Biochemist: This site mixes greasy aromatic rings with charged side chains, on helices beside a stretch of strand, so a binder must cover the former without burying the latter unpaired. The target is 3-isopropylmalate dehydratase from Flavobacteriaceae, possibly just one domain of it.

Target sequence: MIQIKDKNGENVEVANLTQAIEQADYFRNFAHSDKLFEKFDRKRQAYWQDMYEKLVAISNLDVEQTKK

Starting antibody Fv, numbered sequentially along each chain: VH: EVQLQQSGVELVRAGSSVKMSCKASGYTYTGYTMNWVKQRPGQGLEWIGYNFGGNVLITYNEKFKGKTTLTVDKSSNTAYMQLRSLTSEDSAVYFCARSPDWRMILVLAYWGQGTTLTVSS VL: DIQMTQIPSSLSASLGDRVSISCRASQDLYYGLNWYQQKPDGTIKLLIYFSSKLASGVPSRFSGSGSGTDYSLTISNLEQEDIATYFCQQGDQSPLTFGGGTKLEIK

Predicted starting complex, target first:
């Protein structure tokens, strides 16, 4: 069972690591924004960027362990 | 229009478990949160947790961690909430509620009609 | 946890009146505040999101305002269908938290 702490300090259960990385990658790169939502969109992108980095770090540890 | 249809009234004995359903029409779960909210009689609303992306990321209110399990069956577009070790304090109406999109995952745009749970001793 | 204080807990007004419901957060909200309506039959719908944005299909007599810790919902020209309980909700952090509700009655 994988749990991480998100950018807001909340514990999040990672039920599917591959899909979590995939979705975090999509949302951190989503450049679409309405000027009315610009501040919100920036904060959401930062949230998903942080999530992406944490999830990838977990994935890289798995790859290194299987290289042996 | 998104519609959430919840399972019917539940009458259960204390100490048992119950699993409620929330079927969504016309939408996938990618990028959305499916939230669950508790309302005891004469009381306000209490957030239980959400399932993001269809069993991708799951967040629980610490008060309900260990009491609840949130799952999604993507093939049937149905979200589930299981409550275990039921007591009379679990008697309430339970709502499912979905976010409108990936940017607003903490906005509850669509609500089911509620499932009434009564726990008897 | 962010605590939401909603005032008043109940409200009685006449058809055509203008009423306001206030909601205070225990800390500044970055994403603002959401408002929900619960009809007497128990059904719930979103009215306002991001403090002031009307949800789809919501009449323009509903409006929201506020920033920081202080927010309000205003209902202009009250109609019979507005008999409901109203809740505010912060979406800044988990756990999501709601105000205690305001029960609106029309005399």
């Amino acid at each position: 069972m994988i749990q991480i702490k998100d950018k807001n300090g909340e514990n999040v259960e990672v039920a599917n690591l591959t899909q979590a990385i995939e979705q975090a990658d999509y949302f951190r790169n989503f450049a679409h924004s309405d000027k009315l939502f610009e501040k919100f969109d920036r904060k959401r992108q930062a949230y998903w960027q942080d999530m992406y980095e944490k999830l990838v770090a977990i994935s890289n540890l798995d790859v290194e362990q299987t290289k042996k | 229009e998104v519609q959430l249809q919840q399972s019917g009234v539940e009458l259960v004995r204390a100490g048992s478990s119950v699993k409620m359903s929330c079927k969504a029409s016309g939408y996938t779960y990618t990028g959305y949160t499916m939230n669950w909210v508790k309302q005891r009689p004469g009381q306000g609303l209490e957030w239980i947790g959400y399932n993001f992306g269809g069993n991708v990321l799951i967040t629980y209110n610490e008060k309900f961690k260990g009491k609840t399990t949130l799952t999604v069956d993507k093939s049937s577009n149905t979200a589930y909430m299981q409550l275990r070790s039921l007591t009379s304090e679990d008697s309430a109406v339970y709502f499912c509620a979905r976010s409108p999109d990936w940017r607003m995952i903490l906005v509850l745009a669509y609500w089911g009609q509620g499932t009434t749970l009564t726990v008897s001793s | 946890d962010i605590q939401m204080t909603q005032i008043p807990s109940s409200l009685s007004a006449s058809l055509g009146d203008r009423v306001s419901i206030s909601c205070r957060a225990s800390q500044d909200l970055y994403y603002g505040l959401n408002w929900y309506q619960q009809k007497p039959d128990g059904t719930i719908k979103l009215l306002i999101y991001f403090s002031s944005k009307l949800a789809s299909g919501v009449p323009s007599r509903f409006s929201g305002s506020g920033s920081g810790t202080d927010y309000s919902l205003t209902i202009s020209n009250l109609e019979q269908e507005d008999i409901a309980t109203y809740f505010c909700q912060q979406g800044d952090q988990s756990p999501l938290t709601f105000g205690g509700g305001t029960k609106l009655e029309i005399k």

What holds them together?

Structural biologist: Every structure and outcome here is computed, with no experimental check. Heavy-chain CDR-H2 pairs its backbone with target E13 and A15, and its side chains reach target A20, F27 and W48. CDR-H3 and the light chain gather around target F40. Each design is compared with the best so far, the baseline.

Biochemist: What does heavy-chain V56E do?

Structural biologist: Computed binding goes down sharply. The CDR-H2 valine rests against target Q19, A20 and Q23, with a backbone hydrogen bond to A15. Glutamate yields no reliable pose, perhaps because this snug spot leaves a charge without a partner.

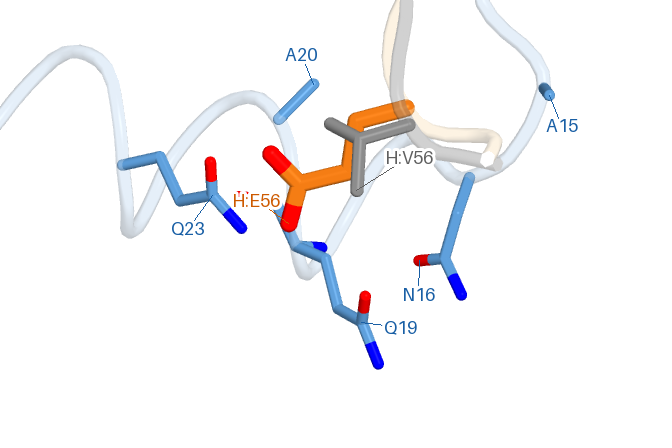
Heavy-chain V56E laid onto the earlier design's pose near target A15, Q19, A20 and Q23, with the old side chain gray, the new one orange and target residues blue. Each close-up shows one of several predicted models, with close polar atoms joined by dashes; some don't hold up in repeat predictions, and the text doesn't count them.

Biochemist: And heavy-chain T30S/I58V?

Structural biologist: It ranks lower. Position 30 in CDR-H1 still grazes target Q23, and position 58 keeps its backbone bond to target E13. Each side chain loses a methyl group, but the contacts don't explain the drop.

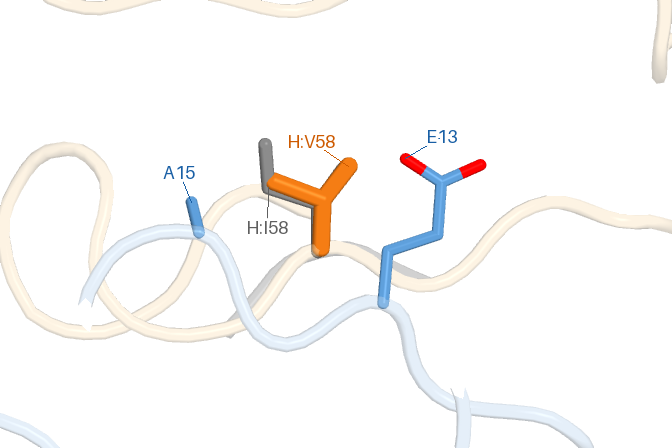
Heavy-chain I58V beside target E13 and A15.

Biochemist: What about heavy-chain V56L/light-chain F50D?

Structural biologist: That is far inferior by the score, with no dependable pose. Leucine changes the shape against target A20, while aspartate replaces a CDR-L2 ring lying on target F37 and F40. A charge on that oily patch seems costly, though either substitution could be responsible.

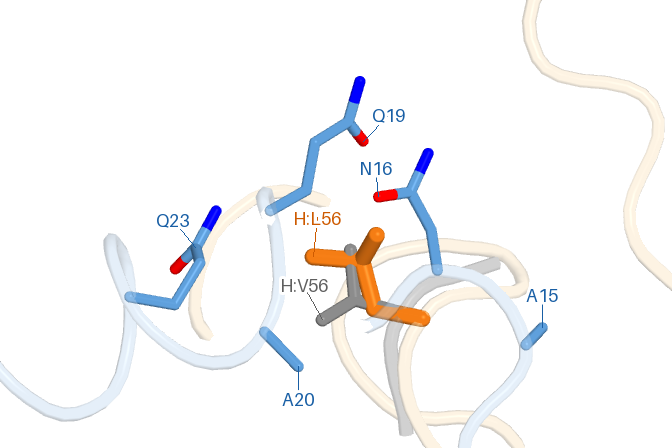
Heavy-chain V56L near target A15, Q19, A20 and Q23.

Biochemist: How does light-chain S94D fare?

Structural biologist: It is predicted to diminish binding. The CDR-L3 serine touches target E10, so aspartate may bring two negative charges together. The new pose is too uncertain to confirm that.

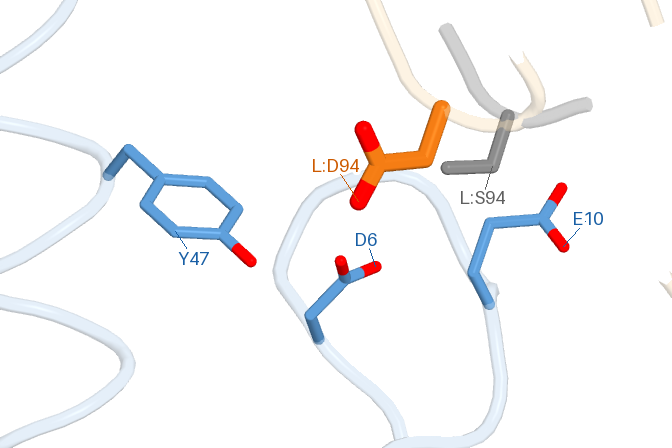
Light-chain S94D with target D6, E10 and Y47.

Biochemist: And heavy-chain R103G?

Structural biologist: Computed binding goes up greatly, making this the baseline. The CDR-H3 arginine lies against target H32 and F40, whereas glycine only brushes those two, F27 and R44. Removing a bulky cation near target R44, or freeing the backbone, may help the loop settle in this design.

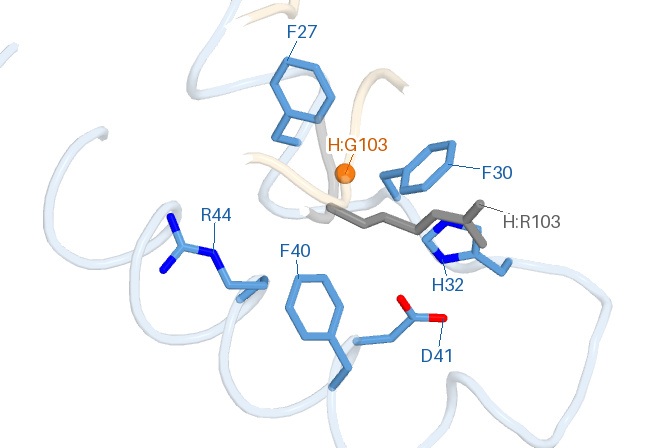
Heavy-chain R103G among target F27, F30, H32, F40 and R44.

Biochemist: What comes of heavy-chain T30I/I105D?

Structural biologist: The pair is superior by the score and is carried forward. In CDR-H3, aspartate turns simple packing against target R44 into a salt bridge. Position 30 loses its faint touch on target Q23, and heavy-chain G31 its backbone bond there. The charge pair is the likelier benefit, though neither substitution appears alone.

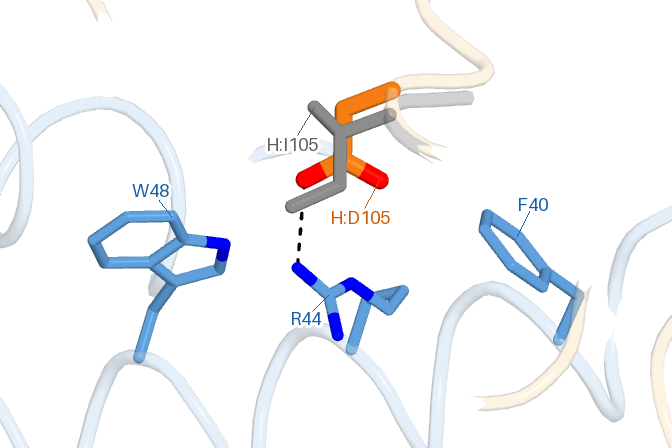
Heavy-chain I105D with target F40, R44 and W48.

Biochemist: What about light-chain D92W?

Structural biologist: It ranks about level, so the baseline stays. This CDR-L3 position trades a salt bridge with target K43 for packing on K39, F40 and K43, while light-chain Y31 loses target F40. The gains and losses may cancel.

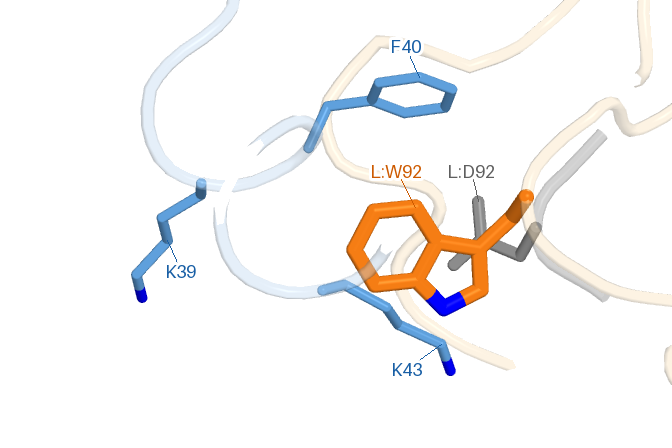
Light-chain D92W against target K39, F40 and K43.

Biochemist: And heavy-chain I58L?

Structural biologist: Computed binding is essentially unchanged. Both isomers touch target E13 and make the same backbone bond to it, which suggests that the branch point matters little here.

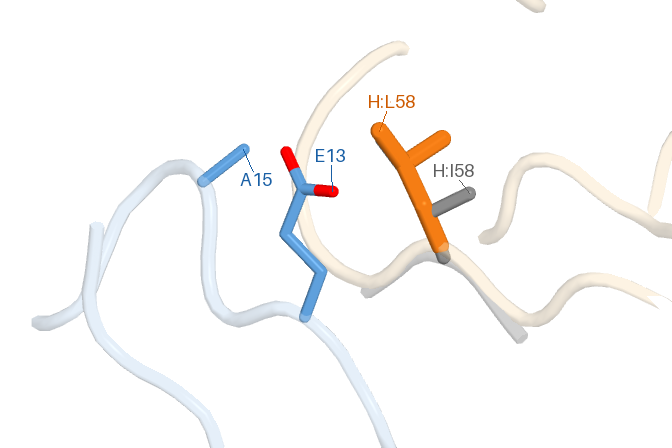
Heavy-chain I58L alongside target E13 and A15.

Biochemist: What happens with heavy-chain F52L/G103R?

Structural biologist: The score is much the same, and neither is kept. Leucine in CDR-H2 retains target F27 and W48 but loses Q23. The restored arginine now lies on target F30, and heavy-chain T59, Y60 and E62 gain contacts along the target's strands. So arginine at 103 isn't always a liability; its effect apparently depends on its surroundings.

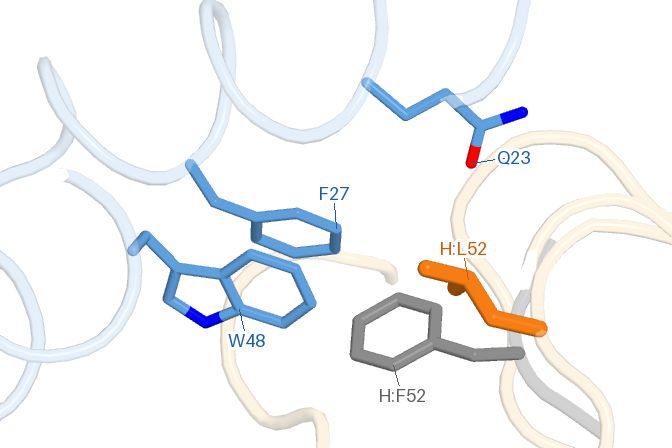
Heavy-chain F52L near target Q23, F27 and W48.

Biochemist: And heavy-chain F52P/V56N?

Structural biologist: It ranks far lower, without a trustworthy pose. Proline removes the ring against target F27 and W48 and may distort CDR-H2, while asparagine puts a polar amide by target A20. Their effects can't be separated.

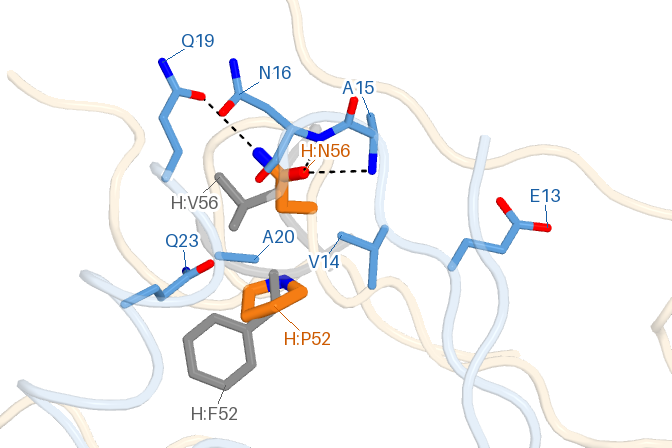
Heavy-chain V56N and F52P with target E13 to N16, Q19, A20 and Q23.

Biochemist: How about heavy-chain F52D/G103Y?

Structural biologist: This is predicted to diminish binding severely. Aspartate hydrogen-bonds to target Q23 but gives up F27 and W48, while tyrosine settles against target F27, F30 and F40. Losing the hydrophobic cover at 52 is a plausible cause, although tyrosine may also crowd CDR-H3.

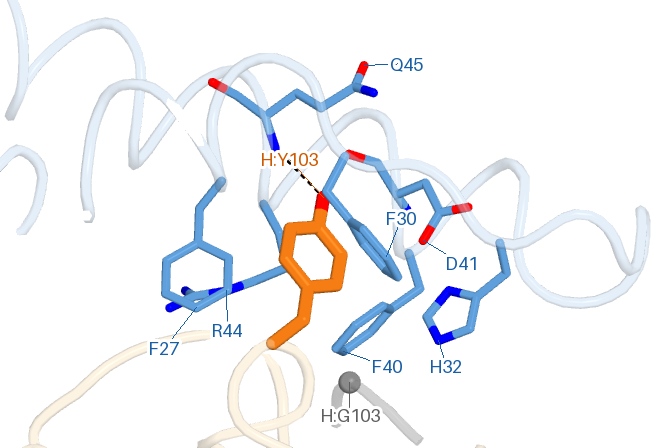
Heavy-chain G103Y among target F27, F30, H32, F40 and R44.

Biochemist: What does light-chain D92L/S94P do?

Structural biologist: It is predicted to boost binding and becomes the baseline. Leucine gives up the salt bridge to target K43, lies on F40 and K43, and makes a backbone hydrogen bond to R44. Where serine only grazed target E10, proline meets target Y47 and bonds to N8 through its backbone. Heavy-chain T59, Y60 and E62 also engage the strands, as they did with heavy-chain F52L/G103R, which brought no gain. Better nonpolar fit and a stiffer CDR-L3 may both contribute, but the credit belongs to the pair.

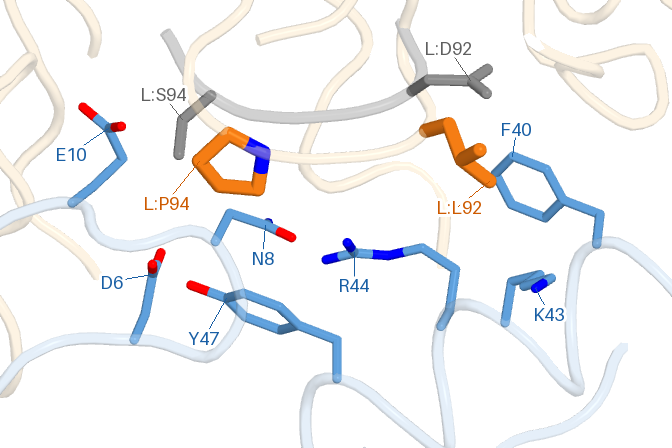
Light-chain S94P and D92L with target N8, E10, F40, K43, R44 and Y47.

Biochemist: And heavy-chain G53D/I58K?

Structural biologist: Computed binding goes down. In CDR-H2, aspartate turns a faint contact with target Q23 into a hydrogen bond, and lysine adds a salt bridge to target E13 while keeping the backbone bond. However, heavy-chain W102 leaves target Y26, and heavy-chain M104 leaves target H32. The new polar bonds may not repay lost packing or glycine's flexibility.

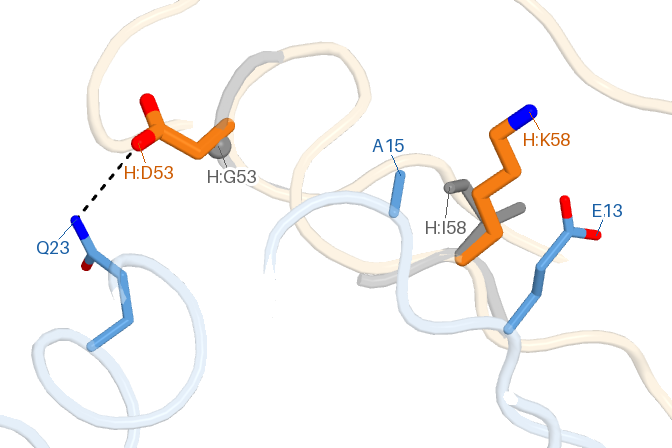
Heavy-chain I58K and G53D beside target E13, A15 and Q23.

Biochemist: What about heavy-chain L57F/light-chain Y30E?

Structural biologist: It is inferior by the score. Phenylalanine keeps leucine's contacts with target V12, V14, A20 and W48 and adds Q23, M51 and L55, but the heavy chain loses backbone bonds to target N11 and N16. The ring may be levering CDR-H2 away. Meanwhile, glutamate in CDR-L1 forms a salt bridge with target K43 but gives up tyrosine's packing on K39 and F40, which could also cost.

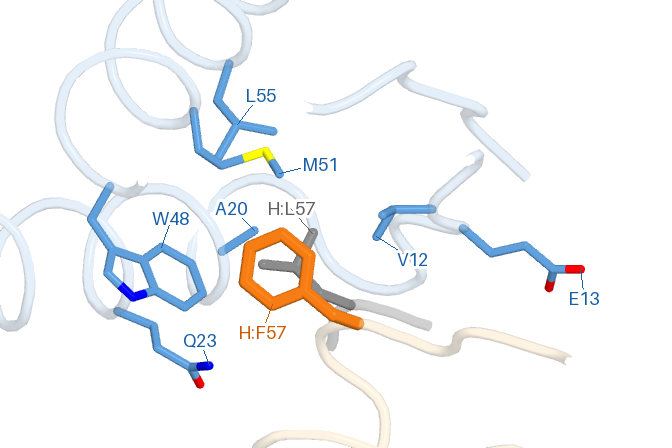
Heavy-chain L57F among target V12, A20, Q23, W48, M51 and L55.

Biochemist: And heavy-chain I30P/F52I?

Structural biologist: It ties, roughly, with the baseline, which stays. Neither residue at 30 holds a steady target contact. Isoleucine at 52 keeps target W48 but loses F27, which heavy-chain M104 picks up, perhaps compensating.

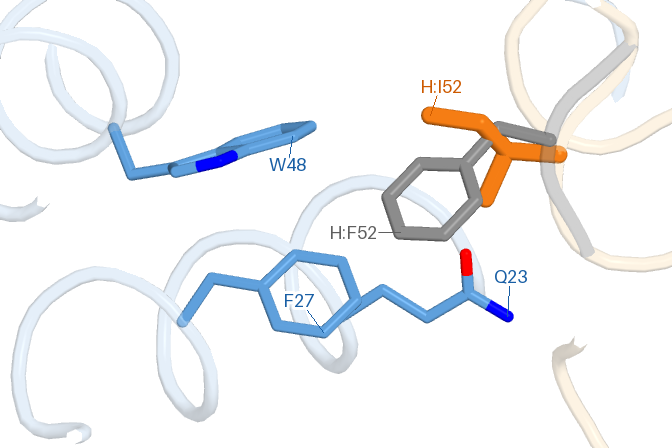
Heavy-chain F52I with target Q23, F27 and W48.

Biochemist: How does light-chain L29S fare?

Structural biologist: The ranking hardly moves. Both side chains at this CDR-L1 position only skim target F40, so there is probably little to lose, despite some reshuffled contacts elsewhere.

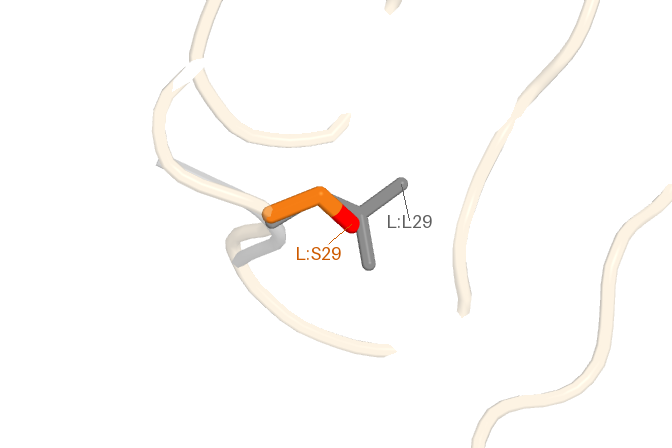
Light-chain L29S, with no target residue close enough to be drawn.

Biochemist: And heavy-chain L57Y/W102M?

Structural biologist: It ranks lower. Tyrosine reaches target M51 and L55 and hydrogen-bonds to the A20 backbone, but loses V12, and heavy-chain V56 loses its backbone bond to target N16. Methionine keeps tryptophan's contact with target Y26 and adds F27. As with phenylalanine, a ring at 57 may be too bulky, though both rings arrive with a second substitution.

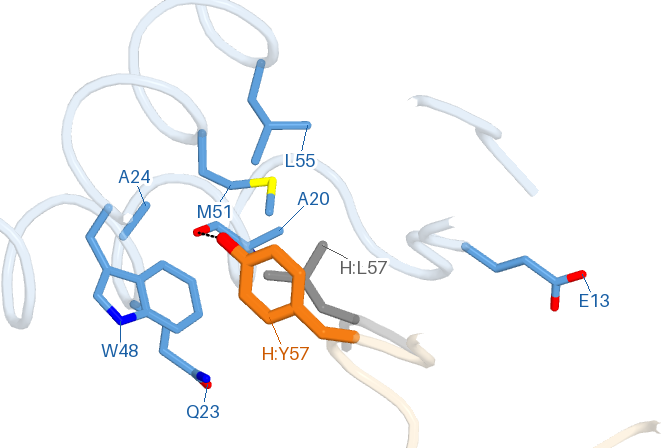
Heavy-chain L57Y among target A20, Q23, W48, M51 and L55.

Biochemist: Which design comes out best overall?

Structural biologist: The one carrying heavy-chain T30I/R103G/I105D and light-chain D92L/S94P. It ranks far higher than the start, and its interface is predicted with confidence.

Final sequences: VH: EVQLQQSGVELVRAGSSVKMSCKASGYTYIGYTMNWVKQRPGQGLEWIGYNFGGNVLITYNEKFKGKTTLTVDKSSNTAYMQLRSLTSEDSAVYFCARSPDWGMDLVLAYWGQGTTLTVSS VL: DIQMTQIPSSLSASLGDRVSISCRASQDLYYGLNWYQQKPDGTIKLLIYFSSKLASGVPSRFSGSGSGTDYSLTISNLEQEDIATYFCQQGLQPPLTFGGGTKLEIK

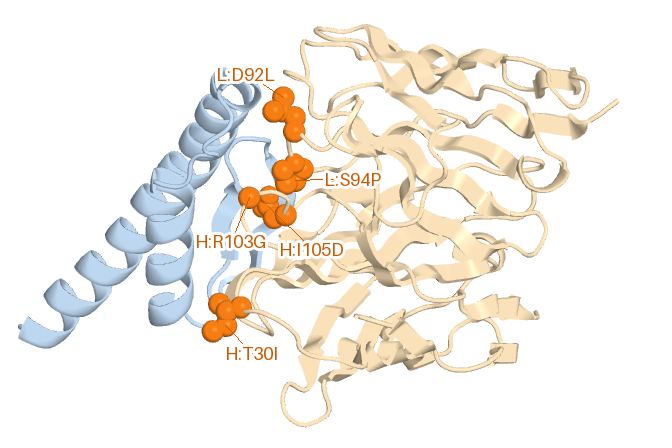
The whole final complex, with the target pale blue, the binder pale orange and side chains that differ from the start as orange spheres.

Biochemist: So what does this target want from a binder?

Structural biologist: The predictions favor backbone pairing from heavy-chain V56, I58 and Y60 to the target stretch from N11 to N16, supported by nonpolar side chains. That means valine at heavy-chain 56, leucine at 57, isoleucine or leucine at 58, and a sizeable hydrophobe at 52 against target W48.

On the helices, they favor light-chain Y30 and F50 over target F40, and leucine with proline at light-chain 92 and 94, reaching target F40 and Y47. Glycine at heavy-chain 103 gives the clearest gain, though that depends on context. The best design pairs heavy-chain D105 with target R44, and heavy-chain E62 with target K5.

They disfavor acids at heavy-chain 56 and light-chain 94 and, less certainly because those substitutions come in pairs, acids at heavy-chain 52 or light-chain 50 and rings at heavy-chain 57. An extra salt bridge or hydrogen bond is no assurance of better predicted binding when packing or backbone pairing is lost along the way.